A binder for this CBS domain-containing protein has to cover a mostly helical surface where leucines, valines and aromatic rings lie among charged and polar side chains. The chemical problem is to shield the greasy parts from water without burying polar groups that have no partner. All structures and binding outcomes here come from a computer model, and none has been measured in an experiment.

The target sequence is: MIAKEFEDYLLQHEETFLTPGENLAVMIDTHNVDHAILLLSQMTYSRVPVVTADKKFVGTISLTDIMSYRMRHDLPEEEFMMTDIVHMTKMDDLTVGLDYTVSDVLHKLVDESFLPVVGEDQHFYGIITRKSILKAVNSLLHGFSKKYEIRKK

The starting design, a 70-residue minibinder with four helices, is: SEMEALLAVLLAYREEEGPDDPGVNLQILIAERLIERGVGFFDDDYEAAFDEVVAEPEVRALYNEYVRRR

The two are predicted to dock like this:
Amino acid sequence: MIAKEFEDYLLQHEETFLTPGENLAVMIDTHNVDHAILLLSQMTYSRVPVVTADKKFVGTISLTDIMSYRMRHDLPEEEFMMTDIVHMTKMDDLTVGLDYTVSDVLHKLVDESFLPVVGEDQHFYGIITRKSILKAVNSLLHGFSKKYEIRKK
Amino acid sequence: SEMEALLAVLLAYREEEGPDDPGVNLQILIAERLIERGVGFFDDDYEAAFDEVVAEPEVRALYNEYVRRR
């Protein structure tokens, strides 16, 4: 497999982007803490994207961010639970634009478990994960079988 | 290099998921062997180096394990 074909293959696997409808992959910035705790506790991911109702990227959030906010602000329980999650959303995440390259994505995924894909006007298109890279490379393993069969003969 | 970045991503993924996935281990071994040869994804000699790596007995053995477990 030549390098350009490999890069084209990885880019064609954009279907591995998580969408809002898949296992609560994103949250809305005006959801409150009560709602967010419920959703995050049901998810396999520890950190999820936060967007506006208009699908503008805001940042990411985890249960740890929510609990850290509570410890810093000493709010009554009911006030804490009604606080919008935008107030505890991490906003300094690494992201990539629509013009991302394989190299840029790989280097950023060394330190991040996923990368939000954010376009013009802050529109959120989805995320790229370490798992999605592995799935894209998996076709090399299947093409490997064809090469072995040729060589055996 | 991109191959070193891929290896780092694969290792980070294995740390998250555990060491028992032959497919992940196979991808890691292949990346390690290409790095030993000084070959990256986008080098003109990638395909030739990849063909040599996949012919290595250790790589073939791990590939066979991967196929058995699928």

Each step applies one or more substitutions to the running best. Substitutions always refer to the binder.

Step 1 makes Y46A in the binder's third helix, where the tyrosine has no steady contact with the target. Given this substitution, predicted binding rises sharply. The alanine only grazes target I2, but contacts shift elsewhere: binder V9 gains target I133, and binder V24 and Q27 gain target L134. A few are lost, including the hydrogen bond from binder Y66 to target N138. Removing a bulky ring may let the binder settle more closely against the hydrophobic surface. Y46A is carried forward.

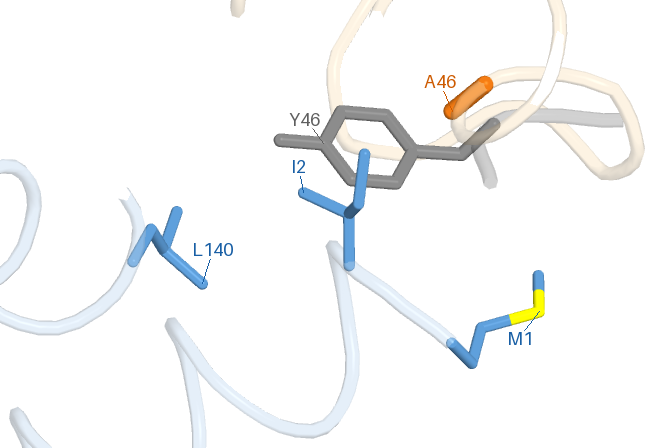
Y46A near target M1, I2 and L140, with the old side chain gray, the new one orange and target residues blue. Only one of the repeated predictions is pictured each time, with dashes for its possible hydrogen bonds; the text follows the consensus of the predictions, so the two can differ.

Step 2 combines N25D, Q27R and A46Y. Binder N25 has no steady contact and A46 grazes target I2, while Q27, in the second helix, lies against target L134 and V137 and hydrogen-bonds to N138 and the backbone of L134. The combination is instructive because it severely impairs predicted binding. The model cannot place the binder reliably. Restoring the tyrosine plausibly undoes the earlier gain, and arginine may fit poorly among hydrophobic neighbours, but the effects cannot be separated.

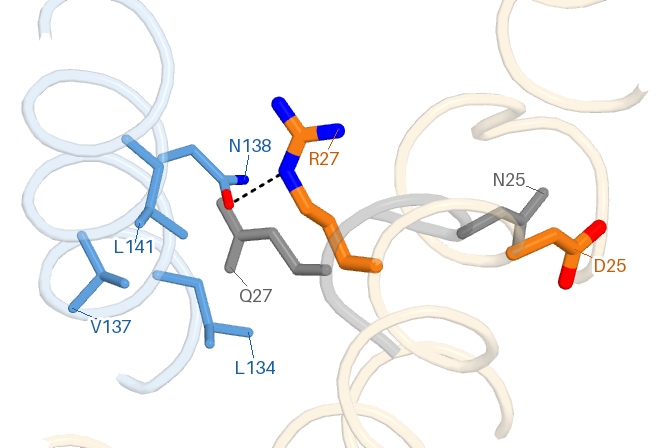
Q27R and N25D, shown with target L134, V137, N138 and L141.

Step 3 tries Y66W in the fourth helix, where the tyrosine lightly brushes target N138 and H142. This substitution leaves predicted binding essentially as it is. The larger ring rests on target L141 and H142, so added contact does not automatically bring a gain. The running best keeps its tyrosine.

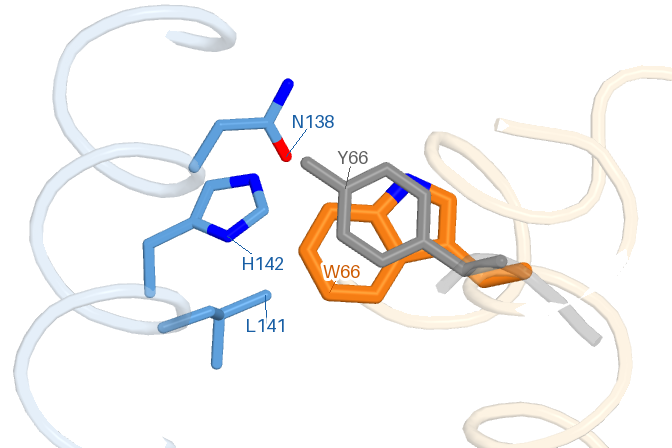
Y66W beside target N138, L141 and H142.

Step 4 makes Q27L, replacing the glutamine that touches target V137 and hydrogen-bonds to N138 and the L134 backbone. Following this substitution, predicted binding is greatly reduced, and no dependable bound arrangement emerges. Leucine cannot make those hydrogen bonds, which may matter in this particular version of the binder.

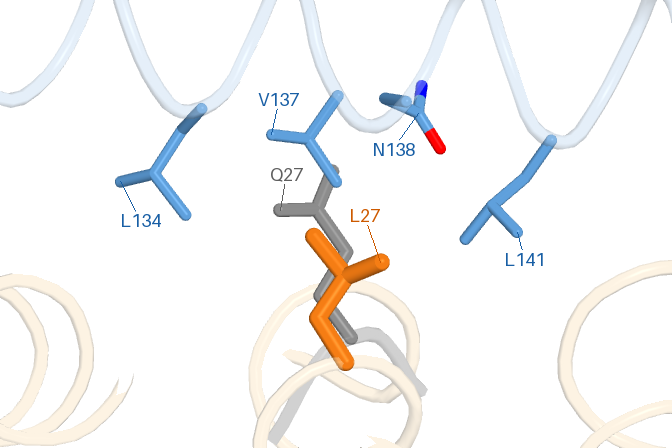
Q27L among target L134, V137, N138 and L141.

Step 5 brings together L10V, Y13W and Y63T. In the binder's first helix, L10 touches target L134 and Y13 lies across R130, K131 and L134. In the fourth, Y63 rests on target S145 and hydrogen-bonds to it. Swap in all three and the design ends up a much weaker predicted binder, whose position on the target is uncertain. Two contacting side chains shrink and another grows, so both gaps and crowding are possible, with no single culprit identifiable.

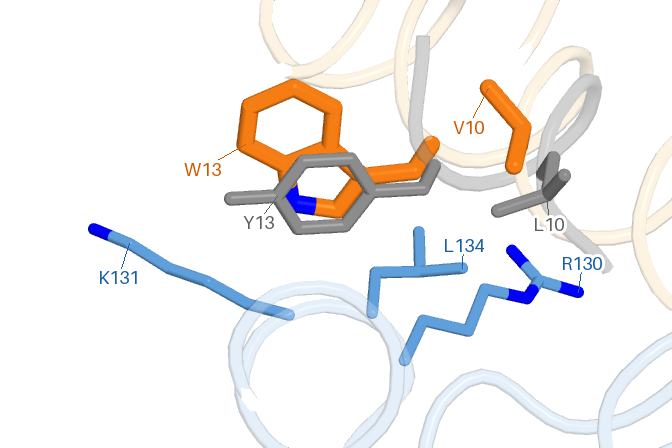
Y13W and L10V, shown with target R130, K131 and L134.

Step 6 makes A8R, where the first-helix alanine touches target V110. Predicted binding stays level. Arginine keeps the same contact, probably using its hydrocarbon stem while its charged tip stays in water. The substitution is not kept.

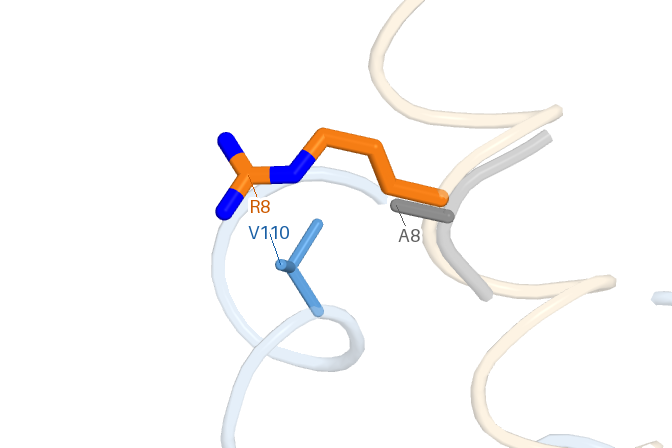
A8R next to target V110.

Step 7 tries R70N at the binder's C-terminus, where arginine just reaches target H142. The point to note is that this doesn't appreciably move predicted binding. Asparagine makes no steady contact. Elsewhere, binder I30 gains target L141 and binder E2 loses its hydrogen bond to target S103. The terminal side chain seems to contribute little, and the running best stands.

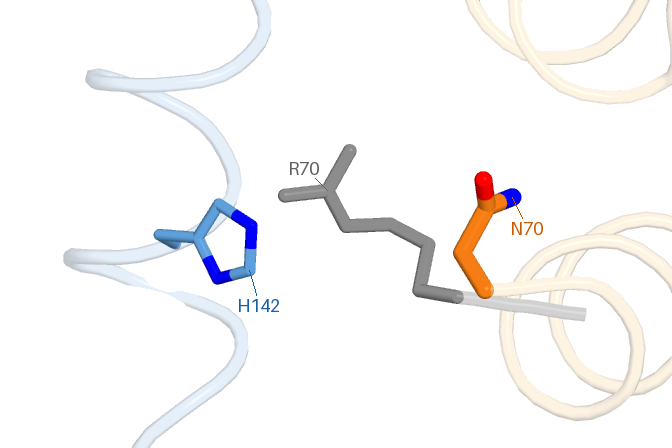
R70N near target H142.

Step 8 makes Q27H, again replacing the glutamine that contacts target L134, V137 and N138. The substitution leaves modelled binding about where it is. Histidine retains a hydrogen bond to target N138 and packs against V137, N138 and L141, with some reshuffling of contacts in the binder's third and fourth helices. A polar ring can apparently stand in for the amide, but it is not adopted.

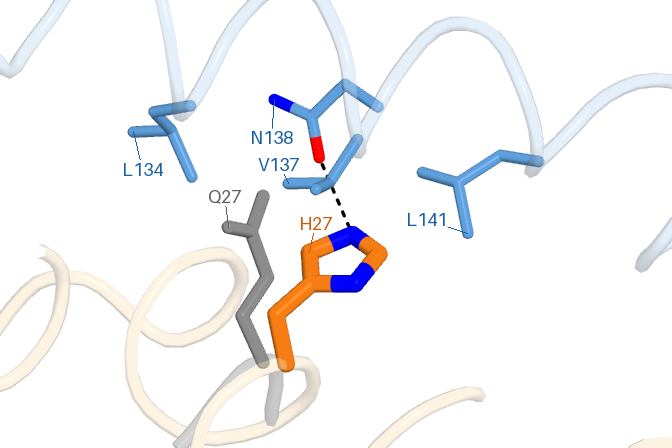
Q27H among target L134, V137, N138 and L141.

Step 9 enlarges three hydrophobic residues with V24L, V54L and V67W. Binder V24 touches target L134, V54 touches target Y148, and V67 has no steady partner. After these substitutions, predicted binding is much reduced. Binder L24 keeps target L134 and W67 reaches H142, but L54 leaves Y148 and only skims F144. Binder E2 and V9 also lose target S103 and I133, respectively. The added bulk may shift the whole binder, although it is unclear which substitution is responsible.

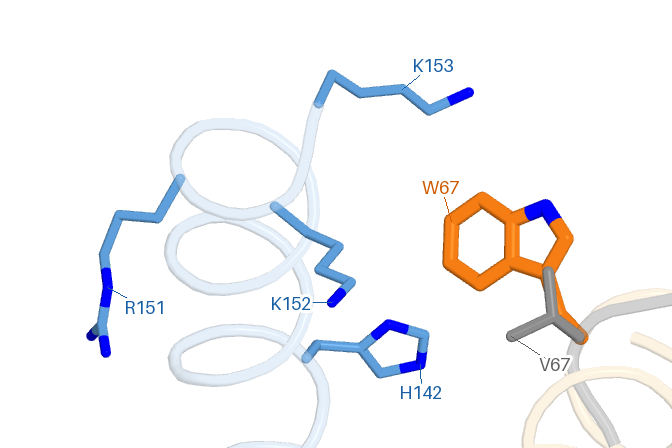
V67W, shown with target H142, R151, K152 and K153.

Step 10 combines G23D, D44E and Y66W. Binder G23 and D44 have no steady contacts, and Y66 brushes target N138 and H142. With these swapped in, the design becomes a stronger predicted binder. W66 hydrogen-bonds to target N138 and covers L141, H142 and S145, while binder D23 grazes N138 and E44 has no steady partner. Binder I30 also gains target L141, and binder E47 forms a salt bridge with target R151. Since Y66W alone is neutral, the gain seems to need one or both acidic substitutions, with or without the tryptophan. All three are carried forward.

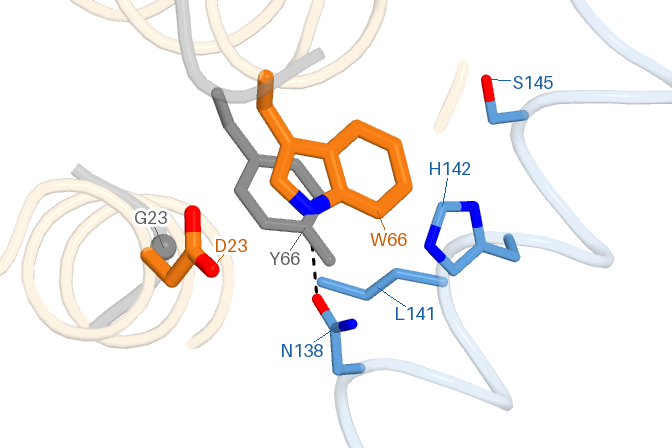
Y66W and G23D, shown with target N138, L141, H142 and S145.

Step 11 repeats Q27L on the updated running best, where the glutamine touches target V137 and hydrogen-bonds to the L134 backbone. This time predicted binding holds roughly level. Leucine packs against target L134, V137 and L141. With binder W66 now bonding to target N138, a polar side chain at position 27 may be less necessary than in step 4. The effect of a substitution can depend on the rest of the design. Glutamine stays.

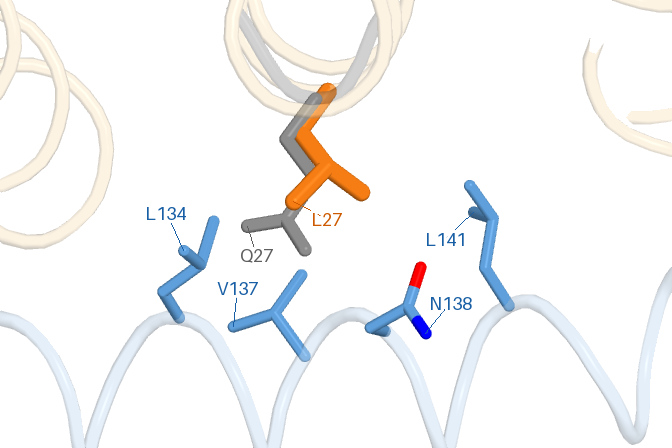
Q27L in the updated binder, among target L134, V137, N138 and L141.

Step 12 makes V54I, where the third-helix valine rests on target Y148. It merits a look because it hardly moves predicted binding. Isoleucine keeps that contact, perhaps because it shares valine's branching close to the backbone, which the leucine of step 9 lacks. The running best is unchanged.

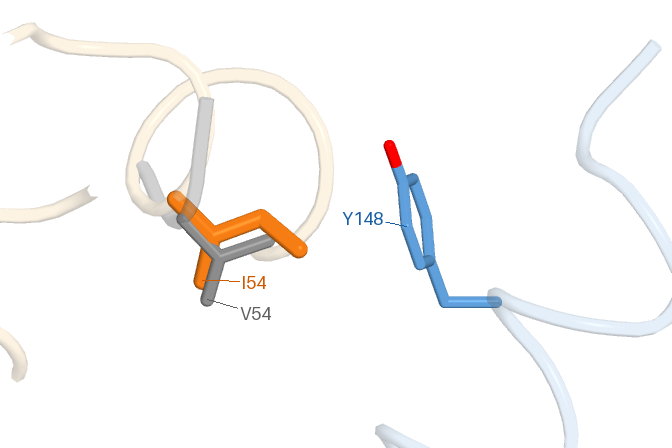
V54I against target Y148.

Step 13 makes Y63A, replacing a tyrosine that packs against target S145 and Y148 and hydrogen-bonds to S145 and E149. This substitution greatly weakens predicted binding. Alanine has no steady contact, and binder E47 and D51 both lose their salt bridges to target R151. The tyrosine likely anchors this end of the interface by supplying both a broad ring and a hydroxyl. That would also fit the loss in step 5, which includes Y63T.

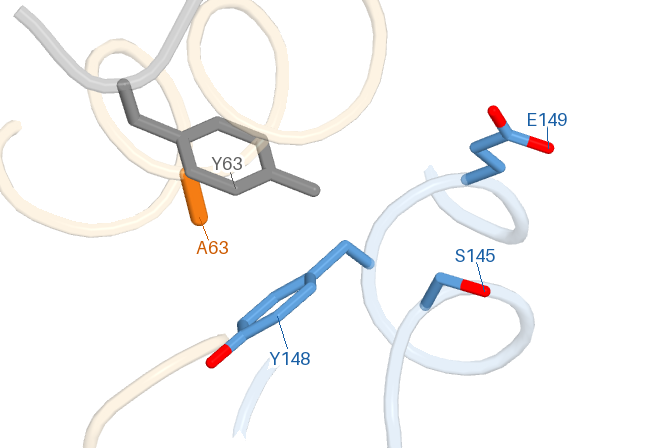
Y63A, shown with target S145, Y148 and E149.

Step 14 tries A12M, where the first-helix alanine touches target R130. Following the substitution, predicted binding is essentially unaltered. Methionine touches the same residue and finds no further partner, suggesting spare room but little to gain from filling it. Alanine remains.

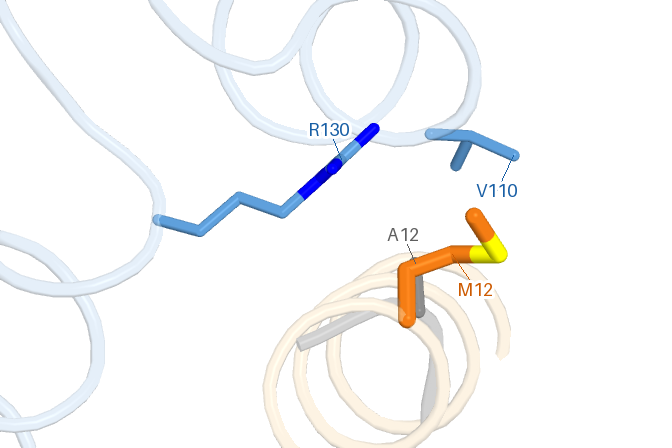
A12M near target V110 and R130.

Step 15 combines Q27D, E47D and F50Q. Binder Q27 contacts target V137 and the L134 backbone, E47 touches target F144 and forms salt bridges with K147 and R151, and F50 lies against target L141, F144, S145 and Y148. Swap these in and the design is predicted to bind far more weakly. Of those partners, D27 keeps only V137, D47 only K147 and Q50 only F144. Binder W66 also loses its bond to target N138, and binder F41 loses target L140. Shorter reach, a missing aromatic ring and a charge beside hydrophobic residues could each contribute.

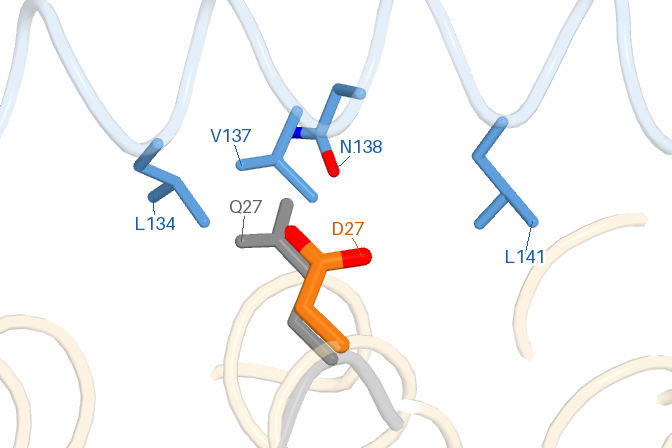
Q27D among target L134, V137, N138 and L141.

Step 16 makes F42N in a binder loop, where phenylalanine touches target A3 and F6. Given this substitution, predicted binding rises. Asparagine makes no steady contact, so the contacts do not explain the gain. As in step 1, losing a ring near the target's N-terminus may ease the overall fit. F42N is carried forward.

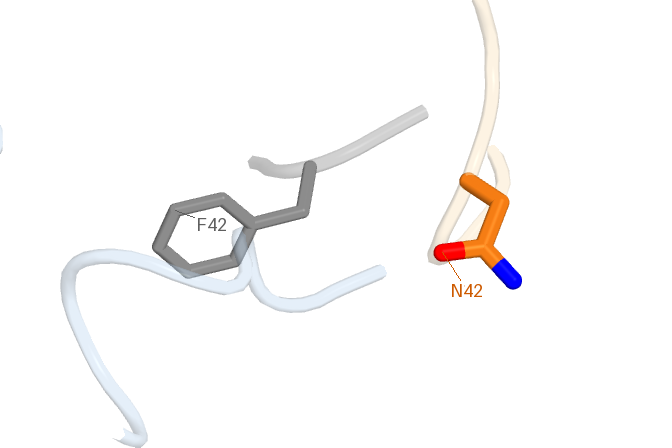
F42N, with the old binder laid onto the new pose and no target residue close enough to be drawn.

Step 17 combines A12P, F41M and A46Q. Binder A12 touches target R130, F41 touches target I2, and A46 now rests on target F144. The trio deserves attention because it badly impairs predicted binding, leaving no trustworthy model of the complex. Proline may disrupt the first helix, methionine may fit less well than the ring, and glutamine may crowd position 46. None of these possibilities is tested separately.

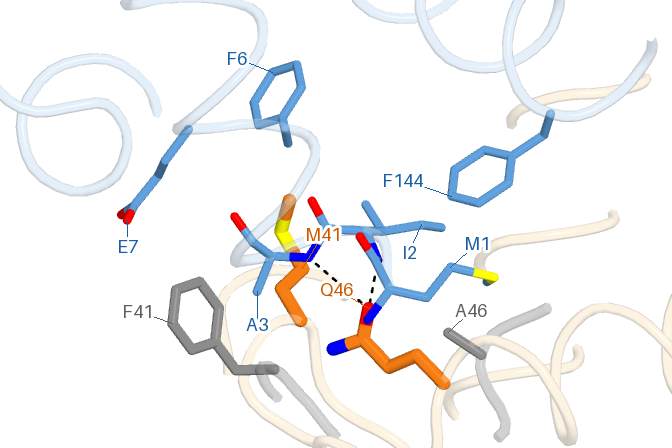
F41M and A46Q, shown with target M1, I2, A3, F6, E7 and F144.

The best design overall is the one from step 16. It carries G23D, F42N, D44E, Y46A and Y66W, has a confidently modelled interface, and is predicted to bind far better than the starting design.

Its sequence is: SEMEALLAVLLAYREEEGPDDPDVNLQILIAERLIERGVGFNDEDAEAAFDEVVAEPEVRALYNEWVRRR

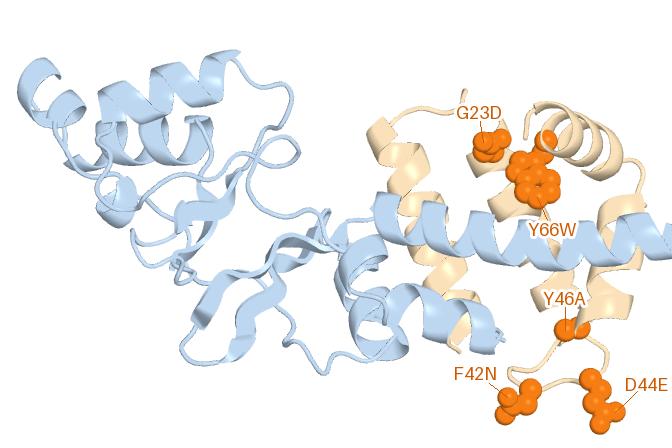
The final complex, with the target pale blue, the binder pale orange and side chains that differ from the start shown as orange spheres.

The predictions favor a binder that covers two regions of this target. In one, binder L6, V9, L10 and Y13 lay hydrophobic side chains over target L106, L109, V110, I133 and L134, while binder E16 pairs with target R130. These contacts are present in the final model, though none is tested alone. In the other region, around target L141 to R151, the clearest requirement is the tyrosine at binder position 63. The favored arrangement supports it with aromatics at 50 and 66, valine or isoleucine at 54, and acids at 47 and 51 that reach target R151. Between the regions, binder position 27 accepts glutamine or histidine, while leucine is tolerated only in the later background.

The predictions also favor alanine at binder position 46 and asparagine at 42 over the original aromatic rings, and show no benefit from the larger side chains tried at 8 and 12. They argue against stripping the ring from 63. Less certainly, since the evidence comes from combined substitutions, they discourage a charge at 27, a polar residue at 50, proline in the first helix and enlarging several hydrophobic side chains at once.